# Nanobody swaps against Cas2

The target was the CRISPR-associated endonuclease Cas2 from Candidatus Nomurabacteria.

Target sequence: MKQPYWERATFTELIISHLLSCKSKSLQTKILRNLVEGRDKQKKQAFSQSLYRLKKQGFIKLIKDDIVLDHKKYINAKSTSTYFKKEENTDGVMVMFDIPEEKRKIRDWLRKQLKLWGFIMIQQSVWFGKGKLTDNFKNHLELLGIKKNIKIFSAVKIKI

Starting nanobody, numbered sequentially: QVQLVETGGGLVQAGGSLRLSCAASGNIFRIVKMGWFRQAPGKQRELVAAINSYGTTYYADSVKGRFTISRDNTKGSVYLQMNSLKPEDTAVYYCAAKVLLLGTRVKDYWGRGTQVTVSS

Co-folded model of the target and the binder:
Amino acid sequence: MKQPYWERATFTELIISHLLSCKSKSLQTKILRNLVEGRDKQKKQAFSQSLYRLKKQGFIKLIKDDIVLDHKKYINAKSTSTYFKKEENTDGVMVMFDIPEEKRKIRDWLRKQLKLWGFIMIQQSVWFGKGKLTDNFKNHLELLGIKKNIKIFSAVKIKI
Amino acid sequence: QVQLVETGGGLVQAGGSLRLSCAASGNIFRIVKMGWFRQAPGKQRELVAAINSYGTTYYADSVKGRFTISRDNTKGSVYLQMNSLKPEDTAVYYCAAKVLLLGTRVKDYWGRGTQVTVSS
């Protein structure tokens, strides 16, 4: 069988690539649609679904007639953080939290960071990742006033 | 145009680990996705793992759970962490990039390859 994942570039992949190749990291929706759909009007729904998915994931913003890449999120999604050092061949770390609703913006930031570092959500408010949380992260939690709301354990995920 | 250079291959005992790196240069912001292929003697080249520009990954069934692909979009670099290596993983490993030309047209670029040998 051919390698279909490799052989085809999806609409989502083409949208991101066109935005990245622009200095402004933005394009008018009409221009971008024409670049990735060409003349095939039946592809309108595929383009719209790709935009919706990218917006939901936080990679683009729709501003009037423009599609704008959130270049900072795209870059930061894979950058090494001073808060977490990814170590593939070590024991993992489990992060559990119970952050109150009045601090929901901090809770959302934490979930975003855990996702960016490649943590897997085991269950609601319980996350696992391979690597080490640094002292910089622990100090940042204290600065945010949520250190008491977070429990961190060294853990090994055993595949059953 | 894009140039790809692999590093990190070598000889390792079964059960061991290796990390392959691929550095891309040239029009790296036009890279749609990157991947690792391998070719064992007498076999066809096969896709091992791939990652696109926003983090979606693919793994061949034979390496799921053992290999992890990652990408540094700021450098156009891609990495393959290979754990729990088996003699069957012995192959030349090639880095590949699918690069946007115009509209929907794409072109594949390949590295020279790096040898991975897993001994019993």

All structures, and all verdicts on whether binding rose, fell or held, came from computation rather than measurement.

## G55Q and T104R

With G55Q in CDR2 and T104R in CDR3, the model found the nanobody more likely to bind. Gly55 had only grazed the target's Lys78, whereas glutamine rested against target Ala77. Arg104 kept threonine's contacts with target Leu14 and Val36 and extended to Glu37, an acidic neighbour suited to its charge. The binder repositioned, and its Asn73 lost a hydrogen bond to target Tyr74. Longer reach may have helped at either site. This candidate became the baseline.

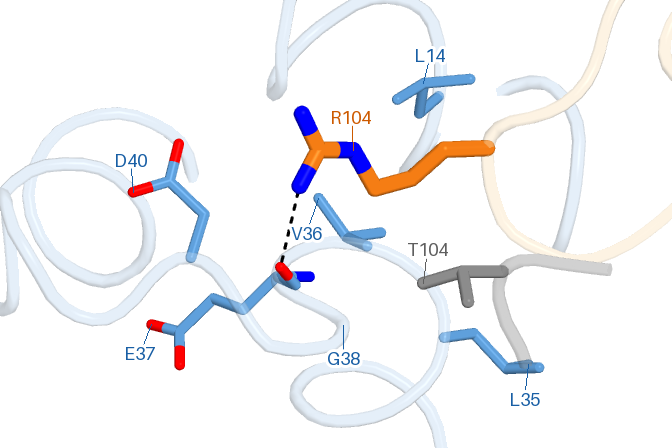
T104R near target Leu14, Val36 and Glu37, with the old side chain gray, the new one orange and target residues blue. In every panel, a dashed line is a polar contact in that particular model; the text counts only contacts that most of the models share.

## Y54F and R104T

Pairing Y54F with the reversion R104T left the predicted chance of binding about level. In CDR2, Phe54 met the same target residues as tyrosine (Thr12, Glu13, Ile16 and Phe59), while Thr104 gave up the contact with target Glu37. Unless the swaps offset each other, neither the tyrosine hydroxyl nor the arginine was essential. The baseline stood.

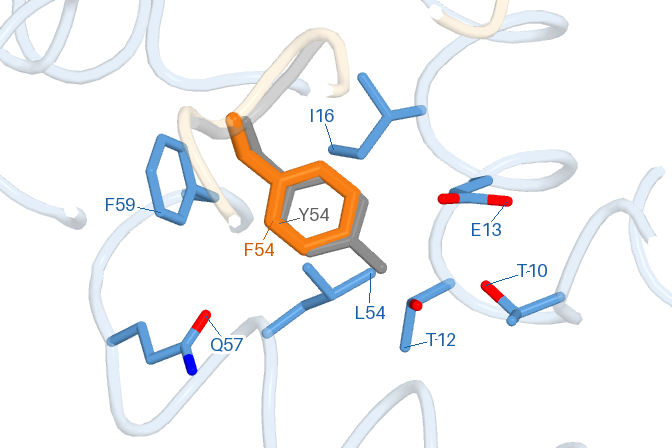
Y54F near target Thr12, Glu13, Ile16 and Phe59.

## N52Y

N52Y, in CDR2, made the candidate far less likely to bind, by the model, and was dropped. Asn52 had lain against the target's Glu13 and hydrogen-bonded to it. Tyrosine leaned on target Tyr5 instead, and the binder moved. Its Lys33 and Tyr54 lost their packing against Glu13, and Gln55 left target Ala77. A new backbone bond between binder Arg104 and target Leu35 did not compensate. The ring was probably too bulky for a site that suited a compact hydrogen-bond donor.

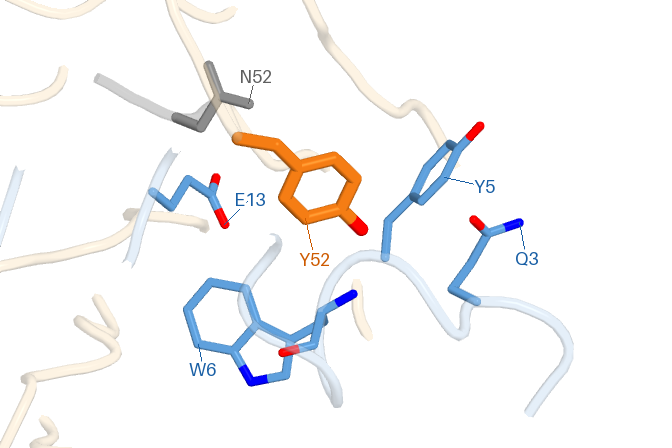
N52Y near target Tyr5, Trp6 and Glu13, with the old binder laid onto the new pose.

## F29Y and A97L

The model rated F29Y with A97L about as likely to bind as the baseline. In CDR1, Tyr29 settled against the target's Leu20, which phenylalanine had only brushed. In CDR3, Leu97 stayed as marginal to target Trp6 as alanine had been. The binder shifted and its Tyr54 gained a hydrogen bond to target Thr12, but the extra contact brought no clear benefit. Neither swap was kept.

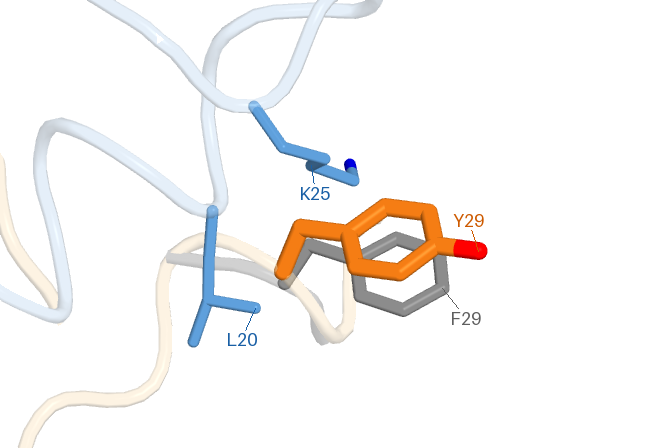
F29Y near target Leu20 and Lys25, with the old binder laid onto the new pose.

## V32Q and Y58G

Binding became far less likely in the model with V32Q and Y58G, and both were discarded. Val32 in CDR1 had rested against the target's Glu13, and Tyr58 in CDR2 against target Tyr5. The candidate could not be placed reliably, so its contacts were unknown. Removing an aromatic ring, or crowding Glu13 with a longer polar side chain, could each have been responsible.

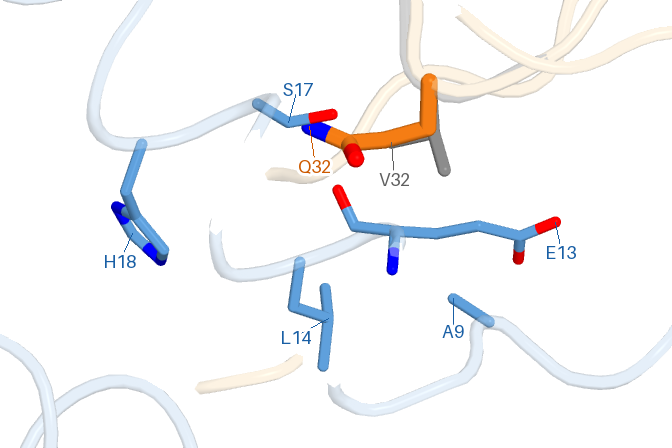
V32Q near target Glu13, Leu14 and Ser17, with the variant laid onto the earlier design's pose.

## K33R and N52Y

Combining K33R in CDR1 with N52Y gave a candidate that the model considered less likely to bind. Arg33 preserved lysine's salt bridge to the target's Glu13 and its hydrogen bonds to the backbone of target Tyr5 and Arg8, adding another at Trp6. Tyr52 touched Glu13 and bonded to the Tyr5 backbone, but lacked asparagine's hydrogen bond to Glu13. The setback was smaller than with N52Y alone, so arginine may have cushioned it. The baseline stayed.

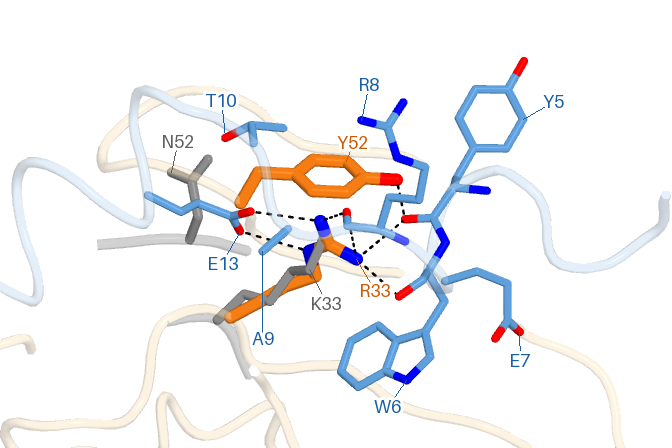
K33R and N52Y near target Tyr5, Trp6, Arg8 and Glu13.

## S53D

S53D in CDR2 lowered the modelled likelihood of binding and was set aside. Ser53 had sat loosely near the target's Ile16, Leu20 and Tyr74. Aspartate pressed against Leu20 and Tyr74, with its backbone hydrogen-bonding to the latter. The binder's position changed, pulling its Gln55 off target Ala77 and its Asn73 off Tyr74. A negative charge was probably costly among these largely hydrophobic neighbours.

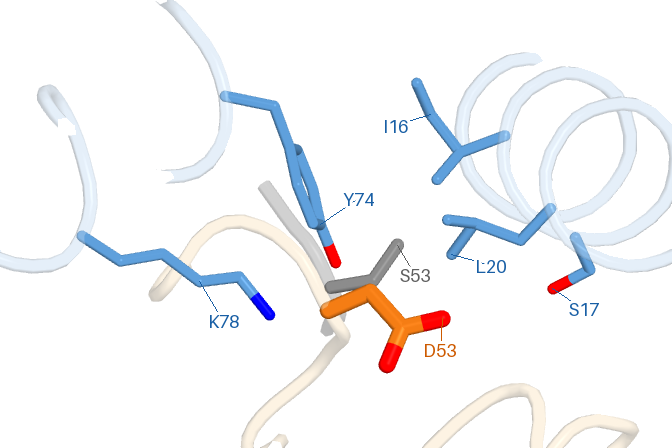
S53D near target Ile16, Leu20 and Tyr74.

## S53N

With S53N, the nanobody was more likely to bind, by the model. Where serine had made only glancing contact, Asn53 hydrogen-bonded to the backbone of the target's Glu13 and lay against target Ile16. Asparagine is about the size of aspartate, but it is neutral and can donate a hydrogen bond to a backbone carbonyl, which plausibly explains their opposite outcomes. This candidate became the baseline.

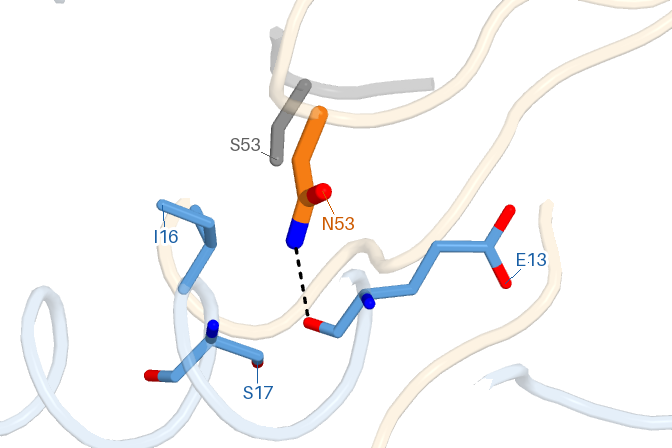
S53N near target Glu13, Ile16 and Ser17, with the old binder laid onto the new pose.

## D108R

Reversing a CDR3 charge with D108R made little difference to the predicted likelihood of binding. Arg108 still lay against the target's Trp6 but lost aspartate's hydrogen bond to it. Meanwhile, binder Lys98 gained a salt bridge to target Glu7, and the backbone of binder Asn52 bonded to target Tyr5. These gains may have balanced the loss. Asp108 was retained.

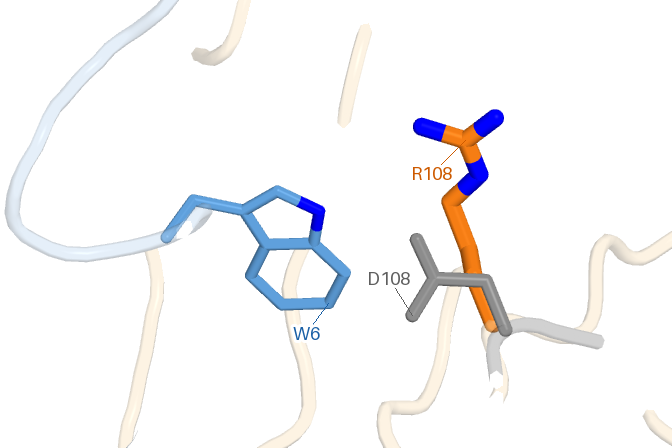
D108R beside target Trp6.

## G35L and R104S

The candidate carrying G35L and R104S was less likely to bind, according to the model. Binder Leu35, like the CDR1 glycine it replaced, scarcely reached the target's Trp6. Ser104 traded arginine's contact with target Leu14 and bond to the Glu37 backbone for hydrogen bonds to target His18 and the target's Leu35 backbone. As the binder moved, its Lys33, Leu47 and Ala50 lost packing against target Trp6, Gln3 and Tyr5, respectively. Threonine had seemed acceptable at 104, so leucine's bulk was a plausible culprit, though neither swap was isolated. Both were dropped.

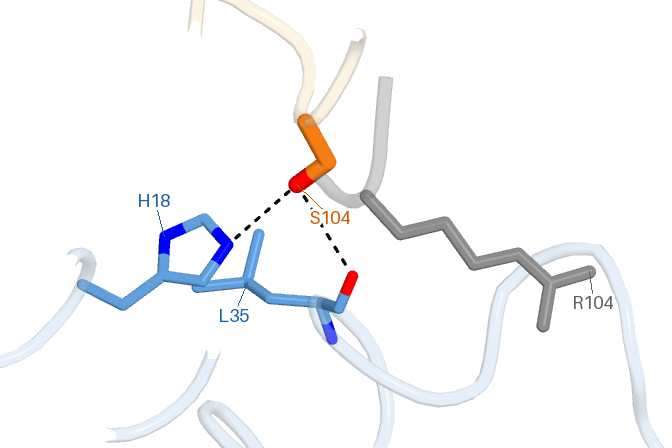
R104S near target His18 and Leu35, with the old binder laid onto the new pose.

## F29N and Y54T

F29N and Y54T together raised the modelled likelihood of binding. Phe29 had only skimmed the target's helix around Ser17. Asn29 nestled against target Leu20 and hydrogen-bonded to its backbone, while its own backbone bonded to Ser17. Thr54 kept contact with target Ile16 and Phe59 but relinquished Thr12, Glu13 and Leu54. Binder Tyr58 also gained a hydrogen bond to target Gln3. Smaller polar residues may have let the loops fit the helix better, though the credit could not be divided. Both swaps entered the baseline.

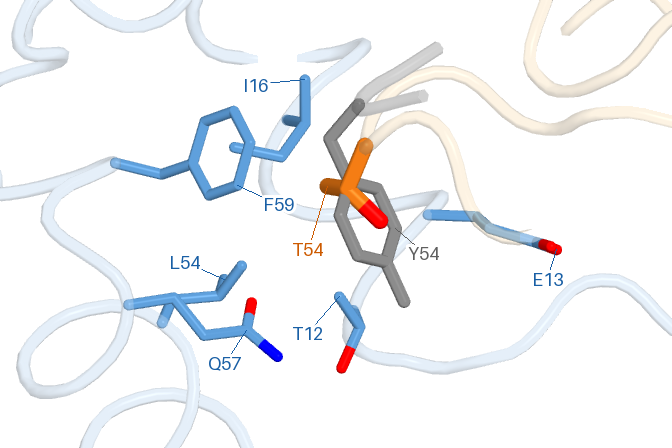
Y54T near target Thr12, Glu13, Ile16 and Phe59.

## T56I and L102S

By the model, T56I with L102S was neither more nor less likely to bind. Position 56 in CDR2 bonded to the target's Tyr5 through its backbone, which isoleucine did as threonine had. Position 102 in CDR3 had no lasting target contact as leucine or serine. Binder Lys33 and Asn52 picked up contacts with Tyr5, and binder Tyr58 with target Gln3, without evident benefit. The baseline held.

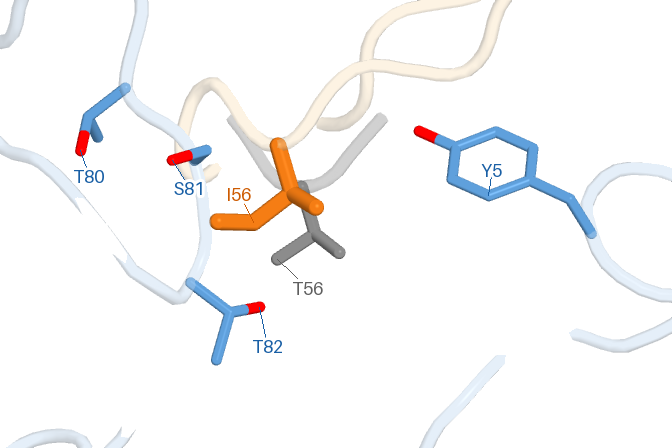
T56I near target Tyr5, Thr80, Ser81 and Thr82.

## T56I and L101I

Joining T56I to L101I also left the modelled odds of binding essentially unchanged. Ile56 preserved the backbone bond to the target's Tyr5, and CDR3 position 101 made no persistent target contact before or after. Neither swap was adopted.

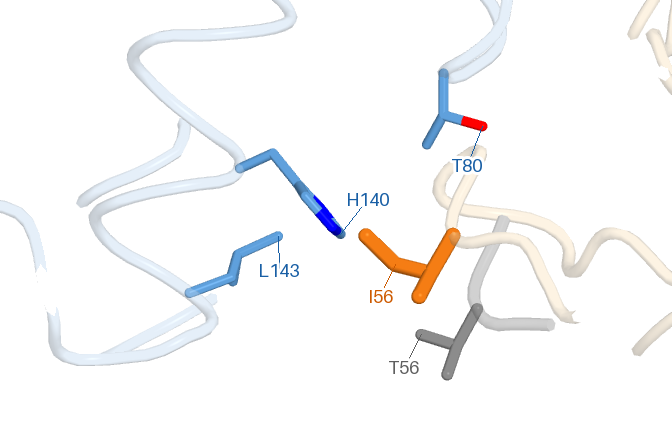
T56I near target Thr80, His140 and Leu143.

## L101I

On its own, L101I was about as likely to bind as the baseline in the model. Neither isomer engaged the target consistently, so moving the side chain's branch point probably had little to affect. Leu101 remained.

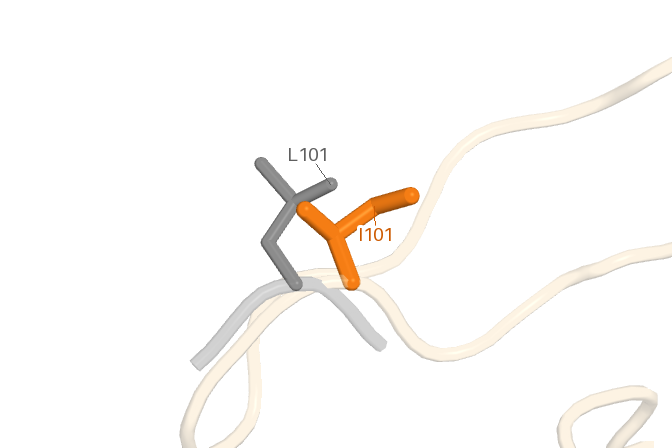
L101I, with no target residue close enough to be drawn.

## L101I and L102S

The predicted chance of binding held steady with L101I and L102S. Neither position formed a stable target contact with its old or new side chain. Binder Asn29 lost its hydrogen bond to the backbone of target Leu20, suggesting that this bond alone was not decisive. The baseline was kept.

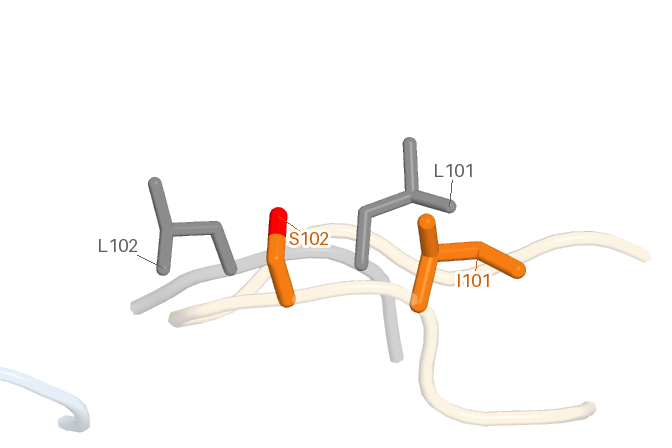
L101I and L102S, with no target residue close enough to be drawn.

## T56I

T56I alone produced no appreciable change in how likely the model thought binding was. The backbone bond to the target's Tyr5 persisted, and the extra contacts near target Tyr5 and Gln3 seen alongside L102S returned. With the main chain making the bond, threonine's hydroxyl appeared dispensable, but isoleucine offered no advantage and was not kept.

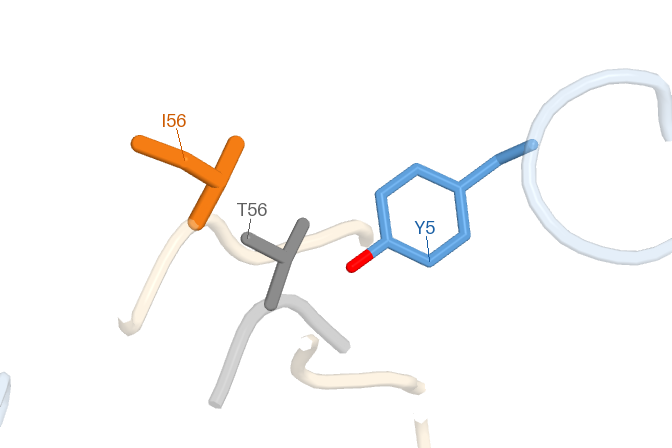
T56I beside target Tyr5.

## A96V

A96V in CDR3 left the candidate roughly as likely to bind, by the model. Valine lay against the target's Trp6 as alanine had, and binder Lys33 added packing against target Tyr5 and Glu13. The site apparently had room for a slightly larger hydrophobic side chain without rewarding it. Ala96 stayed.

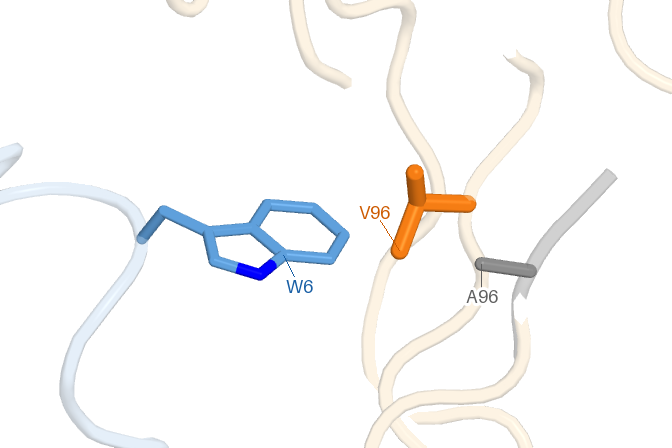
A96V beside target Trp6.

## G35A and I51P

G35A with I51P made binding far less likely in the model. Ala35 came into firmer contact with the target's Trp6 than glycine had. In CDR2, Pro51 still grazed target Tyr5 but lost isoleucine's faint contact with Ser79. The binder shifted, and its Asn29 lost its hold on target Ser17 and Leu20, although binder Arg104 gained contacts with target Leu35 and Gly38. Proline, which restricts the backbone and lacks an amide hydrogen, may have distorted the base of CDR2. A side chain at 35 may also have been unwelcome. Both swaps were rejected.

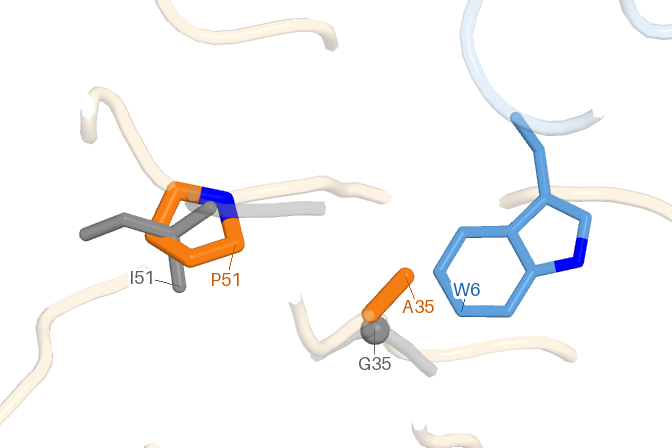
I51P and G35A with target Trp6, showing the old binder laid onto the new pose.

## The final design

The best design was the baseline established by F29N and Y54T, which also carried S53N, G55Q and T104R. By the model, it was far more likely to bind than the starting nanobody, and its interface was predicted with confidence.

Final sequence: QVQLVETGGGLVQAGGSLRLSCAASGNINRIVKMGWFRQAPGKQRELVAAINNTQTTYYADSVKGRFTISRDNTKGSVYLQMNSLKPEDTAVYYCAAKVLLLGRRVKDYWGRGTQVTVSS

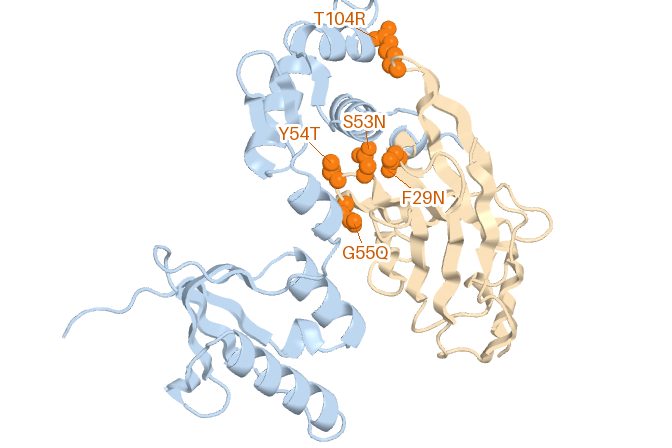
The whole final complex, with the target pale blue, the binder pale orange and side chains that differ from the start as orange spheres.

## What the predictions favored against Cas2

The modelled interface centred on the target's Tyr5, Trp6 and Glu13. Binder Phe37, Leu47, Ala50, Ala96, Lys98 and Asp108 surrounded Trp6, while binder Tyr58 covered Tyr5. Valine at 96 and arginine at 108 were tolerated, and the roles of 37, 47, 50 and 98 were never tested. At Glu13, the favored arrangement was a positive side chain at binder position 33, a compact hydrogen-bond donor at 52 and valine at 32.

Along the rest of that target helix, the predictions favored small, neutral, polar residues. The evidence was clearest for the binder's Asn53, while Asn29 and Thr54 helped as a pair. Binder Arg30, Leu100 and Gly103 supplied further contacts with target Ser17, His18 and Ser21. At the edges, binder Gln55 reached the target's Ala77 to Ser79 loop, and binder Arg104 bonded to the target's Glu37 backbone, although arginine did not appear essential. The swaps tried at binder positions 56, 101 and 102 made little difference.

The predictions argued against tyrosine at 52 and aspartate at 53. They also disfavored V32Q with Y58G, G35L with R104S, and G35A with I51P. Because those were tested only in pairs, the cautious reading was to preserve the binder's Val32, Gly35, Ile51 and Tyr58.